# A minibinder for a Campylobacteraceae transposase domain protein

The binder covers a short helix near the start of the target chain, the loop that follows it, and a leucine from farther along the sequence. This surface mixes hydrophobic side chains with charged and polar ones. It belongs to a transposase IS111A/IS1328/IS1533 N-terminal domain-containing protein from Campylobacteraceae.

Target sequence: MDEILLKNSIILKKSQSVNLNELFKTRSYSCMLGVDLSSKNVIVFYRDAKSRFISKDALRLEEMSKVVIKQSGRVVKEKLFFYNSEICSKALNLLKQSGWKCFFVM

Starting binder, 92 residues: SGGKFKWKGKTAKYWYNKKTKIFTMIMRDKNGDPVLVAHAKNLKFKFYDSDGDELPPSMDSAIFSKKTKGLTKKDLRKILAKLERIIAKADQ

The two are predicted to dock like this:
């Protein structure tokens, strides 16, 4: 996670992993809550899956983020999504319209 | 371009983007907790403590050491010189 964040000039000073398996039974997503250098609360999702990311995946990601944010009690200012698959342009647009910053990683 | 180095039992990881001239580094203790953060654009460095508060150059030495879990201002000068060399080498 640090390498992916550093490659994109993102520093989280206070971060903690979120166990998504207890909430969503997912094996492909990792989630982290953190605070950036501007003291903004940040949520980070990393999808480690090779299947193409489609609109249904974007809707699920948004739903998961809403639950995690609500459970955390934080006012999250930044939503970051890292993926290593092909991504449907409609899905990418849905995420951007919902306020996500999206990053392709190798 | 990225890399890592060790300093007094702590591990620093960094990344430098040659196009934007943005450099980032986070140094963590053995428990993974941050102790020093560096950010620079065009070699203009800012440093932050474990709480993300900026560390001004004029800060009292004893306060600096408490906020960075035992680093000294001399350590900071040496670390800065190392970071400048890393950037200079990458820009060659």

Every structure and outcome described here is predicted by computation, and none is measured.

At the start, binder W15 lies against target L6 and K7, binder T24 against target S9 and I11, binder V37 against target I11, and binder Y48 against target L37. Binder R28 forms a salt bridge with target D2. All mutations are in the binder, and each mutant is built from and compared with the baseline, the best design so far.

## The binder's helix and sheet

What does K82->E do in helix 2, where the lysine has no lasting contact with the target?

Result: The calculation has no real preference, and the baseline stays. The glutamate makes no lasting contact either, which probably explains why reversing the charge matters so little.

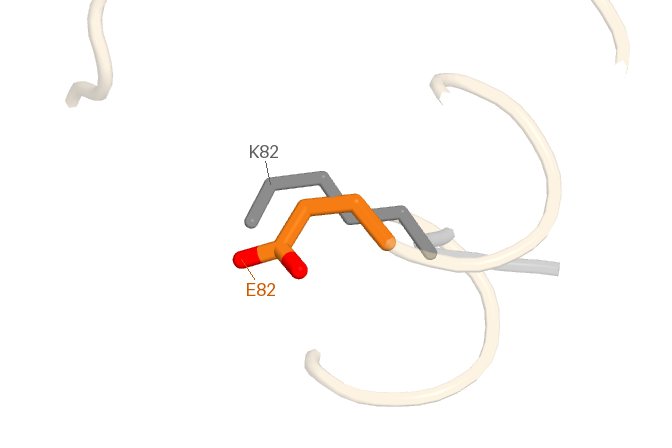
K82->E, with the old side chain gray and the new one orange; target residues, blue in these close-ups, are too distant to appear here. Each close-up shows one of several predicted models, with close polar atoms joined by dashes; the text counts only contacts that most of the models share.

What if W15->V, R28->L and Y48->Q replace the side chains that meet target L6 and K7, D2, and L37, respectively?

Result: This mutant is disfavored by the calculation and has no reliable pose. Losing two aromatic surfaces and a salt bridge is a plausible cause, though their shares cannot be separated.

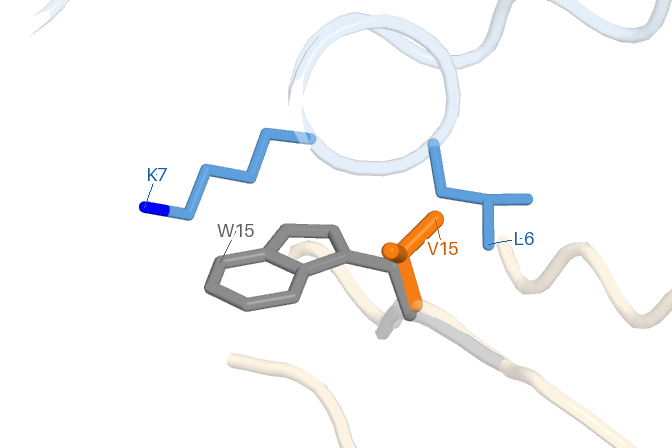
W15->V beside target L6 and K7, with the mutant laid onto the baseline's pose.

How do W15->E, M25->Y and D51->Y fare, given that the tryptophan rests on target L6 and K7, the methionine grazes target I11, and the aspartate grazes target K13 and K14?

Result: The mutant comes out about level, and the starting design remains the baseline. Its placement is uncertain, so contacts cannot explain the tie.

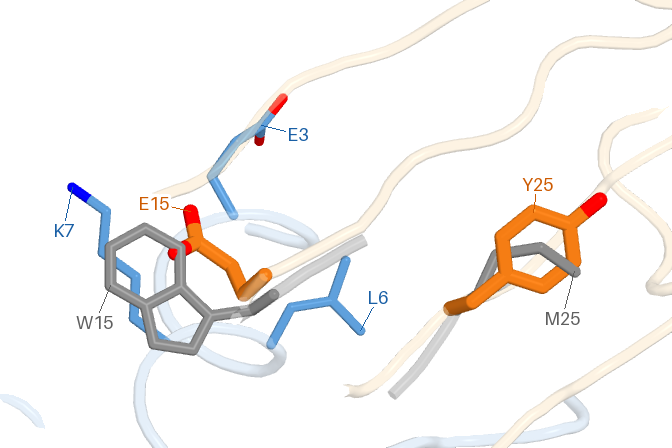
W15->E and M25->Y with target E3, L6 and K7.

## The strands facing the target's helix and loop

What comes of K13->R, W15->H and T24->W? Binder K13 only brushes target D2 and L6, while the tryptophan covers target L6 and K7 and the threonine meets target S9 and I11.

Result: The calculation favors this mutant, and all three mutations enter the baseline. Binder R13 leans on target D2, H15 keeps the tryptophan's partners, and W24 adds target L37 to the threonine's. Binder P34 also gains contact with target K13. Broader coverage may account for the gain, but no single mutation can be credited.

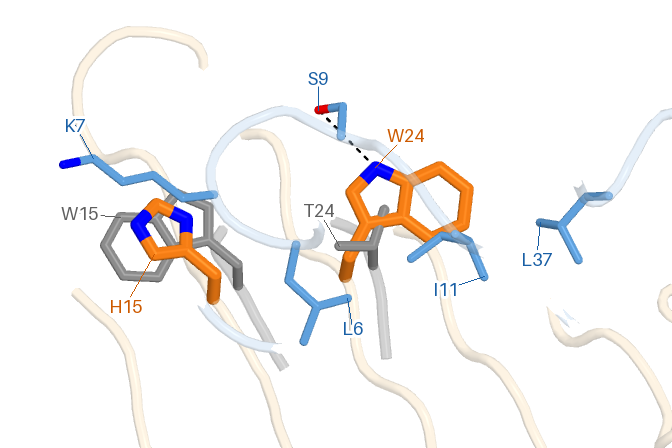
T24->W and W15->H with target L6, K7, S9, I11 and L37.

Binder I22 skims target S9, binder I26 sits against target L6, and binder D51 has a backbone hydrogen bond to target K13. What follows from I22->S, I26->R and D51->E?

Result: The combination is strongly disfavored and cannot be placed with confidence. One possible cause is the charged arginine at a position that faces a hydrophobic leucine.

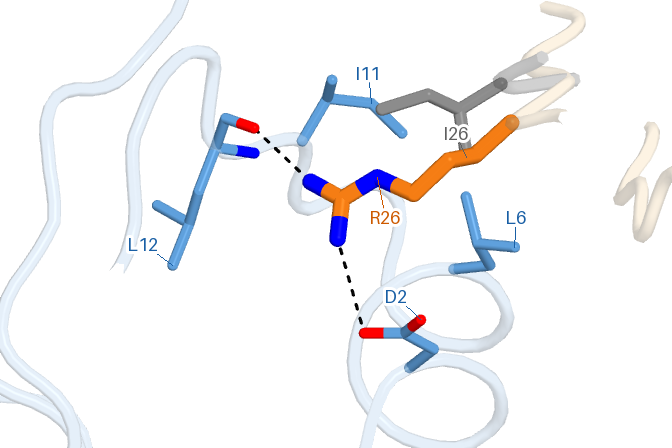
I26->R with target D2, L6, I11 and L12.

How does W24->M, replacing the ring that spans target S9, I11 and L37, affect the design?

Result: Methionine is favored by the calculation and joins the baseline. The pose shifts, and M24 touches target L6, S9, I10 and I11. Binder R13 gains packing and a salt bridge with target E3, binder I26 moves from target L6 to D2, and binder P34 and D51 lose their packing and hydrogen bond, respectively, with target K13. A slimmer, flexible side chain may let the sheet settle more comfortably.

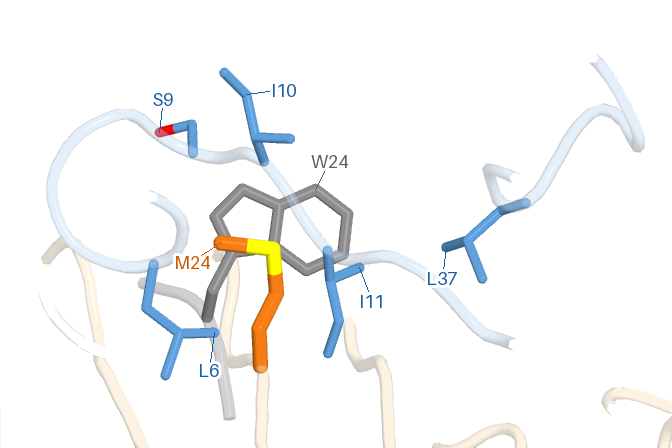
W24->M with target L6, S9, I10, I11 and L37.

What about M24->V, which shortens the side chain touching target L6, S9, I10 and I11?

Result: Neither version is clearly favored, so methionine stays. Valine keeps all those partners except target I10, and binder H15 gains a hydrogen bond to the backbone of target L6. Losses may offset this: binder R13 and I26 no longer pack against target E3 and D2, respectively, and binder R28 loses a hydrogen bond to target S15.

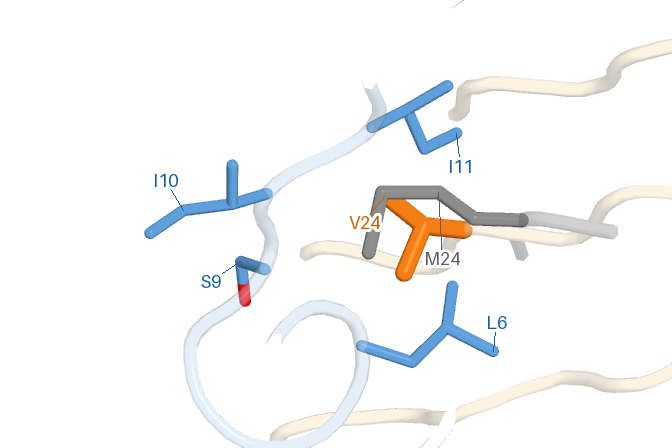
M24->V with target L6, S9, I10 and I11.

And if that same M24->V comes with V37->F, at a strand 4 valine lying against target I11 and K13?

Result: The pair is strongly favored by the calculation and becomes the baseline. Binder F37 reaches target L37 as well as I11 and K13, and binder I26 now rests on target L6 and I11. The contact changes seen with M24->V alone recur. Since that mutation was neutral by itself, the gain points to phenylalanine, at least alongside V24. Its ring probably joins target I11 and L37 into one covered hydrophobic patch.

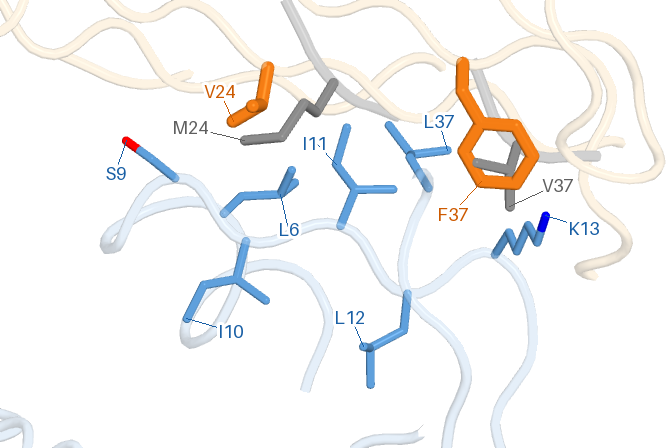
M24->V and V37->F with target L6, S9, I10, I11, L12, K13 and L37.

What does I22->H do where the isoleucine presses against target S9?

Result: The calculation disfavors it. Histidine only grazes the serine, suggesting that its flat, polar ring fits this spot less well than a branched hydrocarbon.

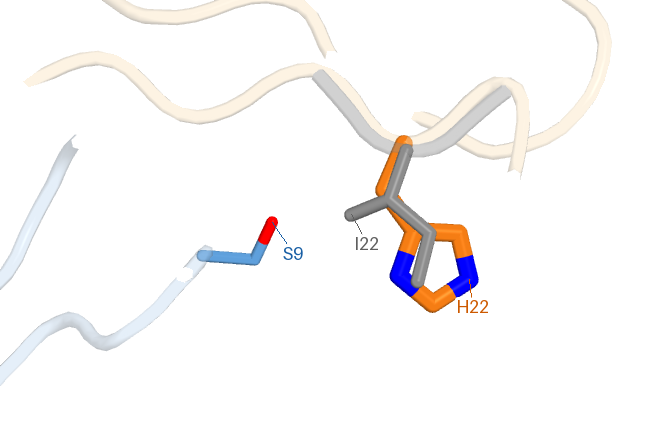
I22->H beside target S9.

## Strand 5 and target L37

Binder M25 lightly touches target L6 and I11, and binder Y48 covers target L37. How do M25->E and Y48->R fare?

Result: They are heavily disfavored, and no dependable pose emerges. Arginine may cover the leucine poorly, glutamate may unsettle the binder's sheet, or both.

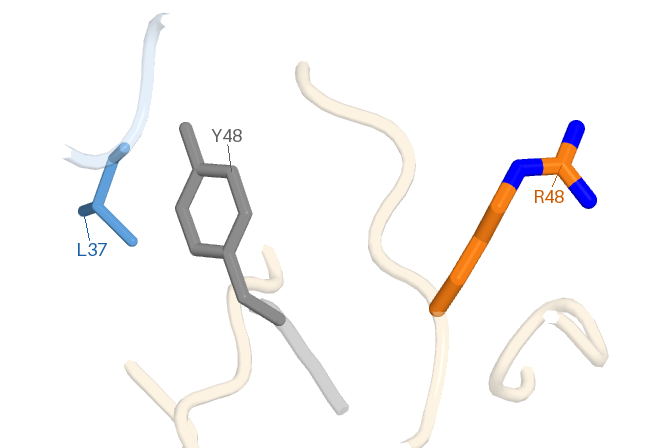
Y48->R near target L37, with the mutant overlaid on the baseline's pose.

What happens when Y48->W changes the ring lying on target L37?

Result: The calculation rates the two about equally, and tyrosine is kept. Tryptophan covers the same leucine, and binder G52 gains a backbone hydrogen bond to target K13. Either aromatic ring seems to supply enough surface.

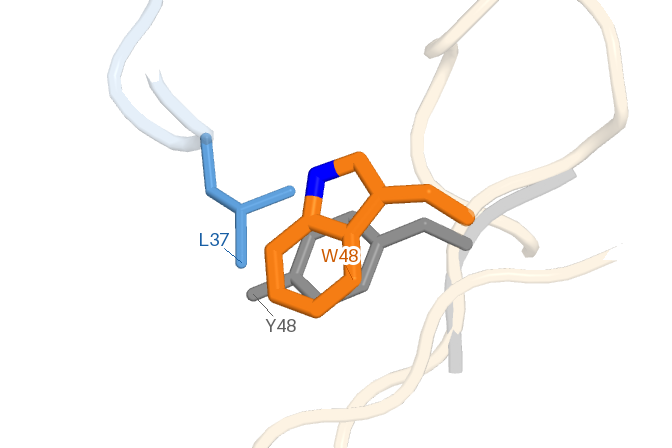
Y48->W beside target L37.

## Around target L6

What is the effect of V24->L, M25->Q and R28->D? The valine contacts target L6, S9 and I11, the methionine brushes target L6 and I11, and the arginine pairs with target D2.

Result: This mutant is strongly disfavored, with its pose unresolved. Aspartate would put like charges where the salt bridge was, a likely cost, although the other mutations may contribute.

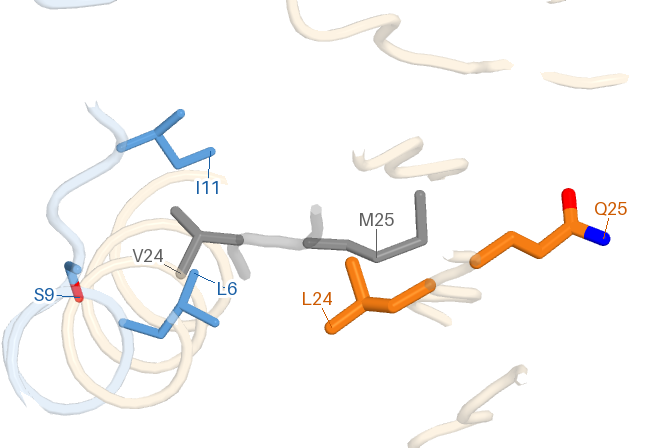
V24->L and M25->Q with target L6, S9 and I11, shown in the baseline's pose.

Suppose V24->L, at that same valine, comes instead with H15->A and Y48->I? The histidine lies along target L6 and K7 and hydrogen bonds to the L6 backbone, while the tyrosine meets target L37.

Result: The calculation disfavors the set by a wide margin and gives no trustworthy placement. Removing both rings may strip away too much packing. Leucine is never tested alone at position 24, so its part is unclear.

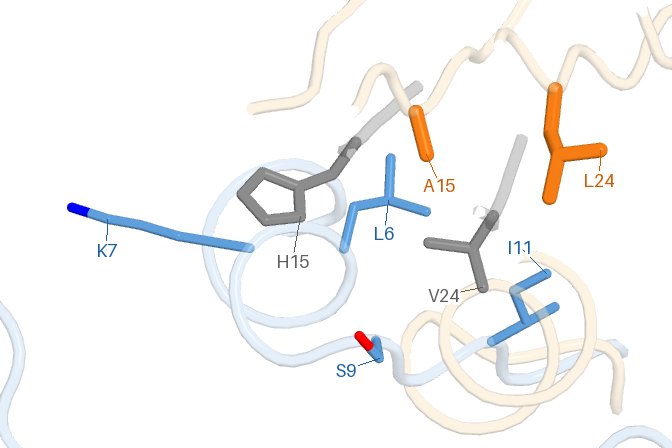
V24->L and H15->A with target L6, K7, S9 and I11, shown in the baseline's pose.

How do Y14->Q, H15->Y and A38->V turn out? Here that same histidine changes together with a tyrosine skimming target L6 and an alanine skimming target I11.

Result: Together they are strongly disfavored, leaving the pose in doubt. Ring size at position 15 is not an obvious explanation, since tryptophan packs there in the starting design, and the cause remains open.

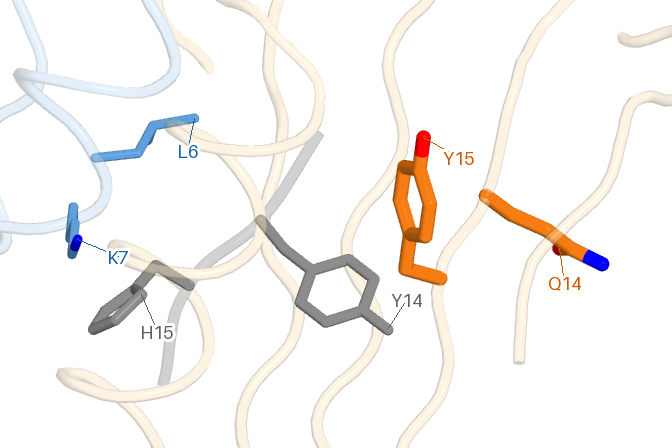
H15->Y and Y14->Q near target L6 and K7, with the mutant laid onto the baseline's pose.

## Around target K13

What does D53->N do to a binder loop residue that just reaches target K13?

Result: The calculation is essentially indifferent, and the baseline stands. Asparagine makes the same glancing contact, so the negative charge seems to add little.

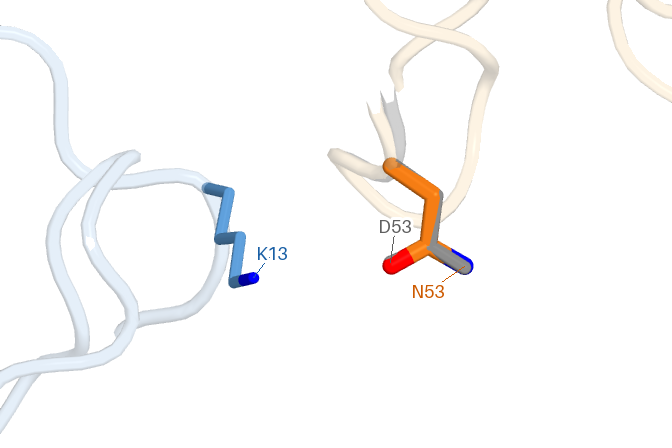
D53->N near target K13.

What about I26->L, F37->L and D51->N? The isoleucine rests on target L6 and I11, the phenylalanine spans target I11, K13 and L37, and the aspartate grazes target K13.

Result: The mutant is strongly disfavored by the calculation. The pose shifts, binder L26 meets target D2, and binder positions 37 and 51 have no steady contact. Binder H15 loses its hydrogen bond and its packing on target K7, and binder V24 leaves target S9. New contacts, from binder D33 to target Q16 and from binder L36 to target I11 and the K13 backbone, do not compensate. Shape probably matters here as well as hydrophobicity.

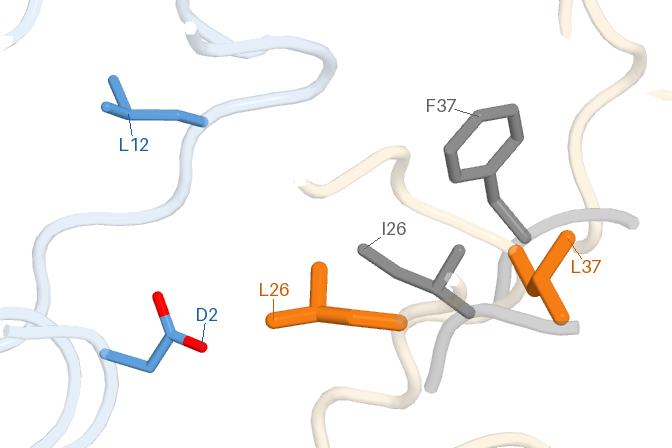
I26->L and F37->L with target D2 and L12, the old binder laid onto the new pose.

## Strand 2 and the target helix

How does H15->Q fare, replacing the ring that contacts target L6 and K7 and hydrogen bonds to the L6 backbone?

Result: It is neither favored nor disfavored, and histidine stays. Glutamine keeps both packing partners without the hydrogen bond, which suggests that the bond is dispensable.

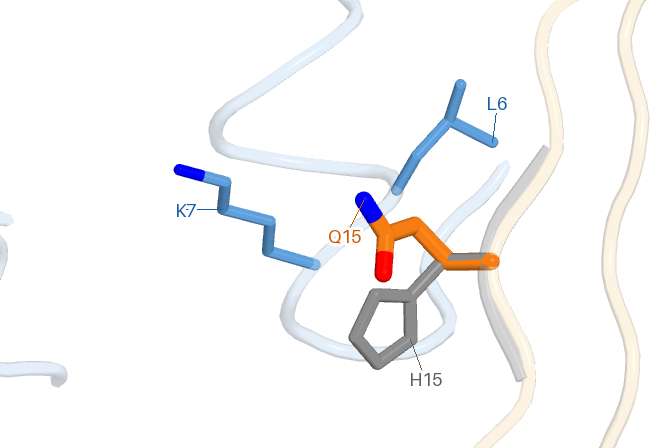
H15->Q with target L6 and K7.

And Y14->L, where the tyrosine has only a faint contact with target L6?

Result: The calculation finds little difference, so the baseline is unchanged. Leucine touches the target just as faintly, consistent with a minor role in the interface.

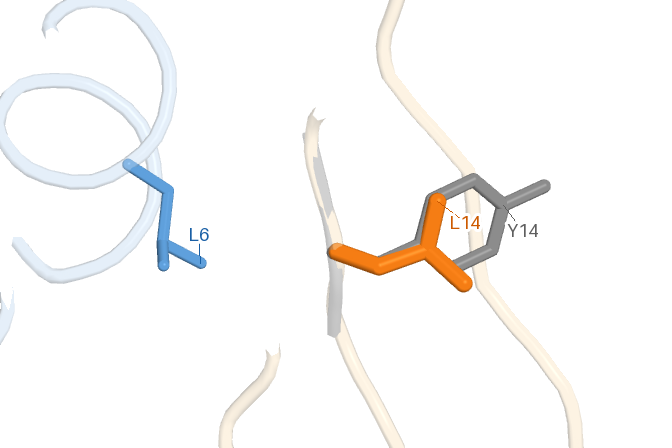
Y14->L near target L6.

What comes of Y14->N, R28->D and F37->I, which alter the tyrosine brushing target L6, the arginine paired with target D2, and the ring across target I11, K13 and L37?

Result: The calculation strongly disfavors this mutant. Binder N14 still brushes target L6, but the aspartate finds no steady partner and the isoleucine keeps only target I11. The hydrogen bond from binder H15 moves to the backbone of target K7. The lost salt bridge and reduced hydrophobic coverage are the likeliest causes, though neither is isolated.

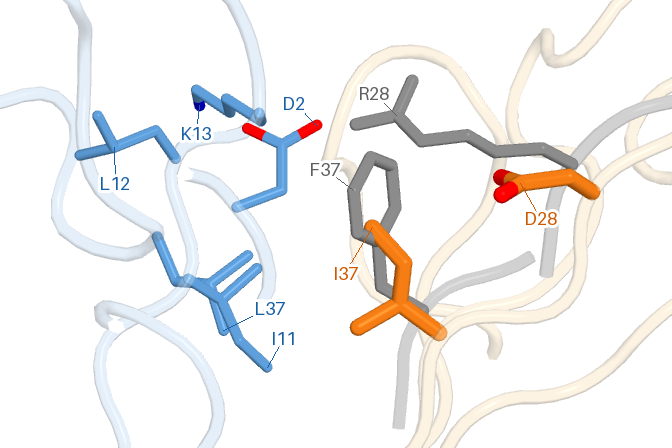
F37->I and R28->D with target D2, I11, L12, K13 and L37.

## The whole interface

The best design overall is the baseline reached with M24->V and V37->F. Relative to the start it carries K13->R, W15->H, T24->V and V37->F. The calculation strongly favors it over the starting design and predicts its interface with confidence.

Final binder: SGGKFKWKGKTARYHYNKKTKIFVMIMRDKNGDPVLFAHAKNLKFKFYDSDGDELPPSMDSAIFSKKTKGLTKKDLRKILAKLERIIAKADQ

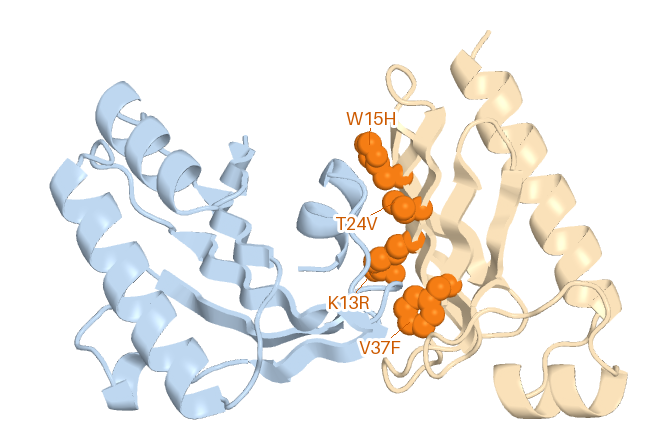
The final complex, with the target pale blue, the binder pale orange, and side chains that differ from the start as orange spheres.

Against this target, the predictions favor a sheet that covers target L6, I11 and L37 with hydrophobic side chains. The clearest preference is for phenylalanine at binder position 37, reaching across target I11, K13 and L37. Position 24 suits a moderate hydrophobic residue: methionine is preferred to tryptophan, and valine does about as well as methionine. Isoleucine at 22 covers target S9, where histidine is disfavored, and isoleucine at 26 covers target L6 and I11.

Around this core, the predictions accept histidine or glutamine at binder position 15 against target L6 and K7, and tyrosine or tryptophan at 48 against target L37. They also support keeping arginine at 28 opposite target D2. They argue against acid at 28, charge at 26 or 48, alanine at 15, and aliphatic replacements for the ring at 37, although these cautions come mostly from mutants with several changes at once.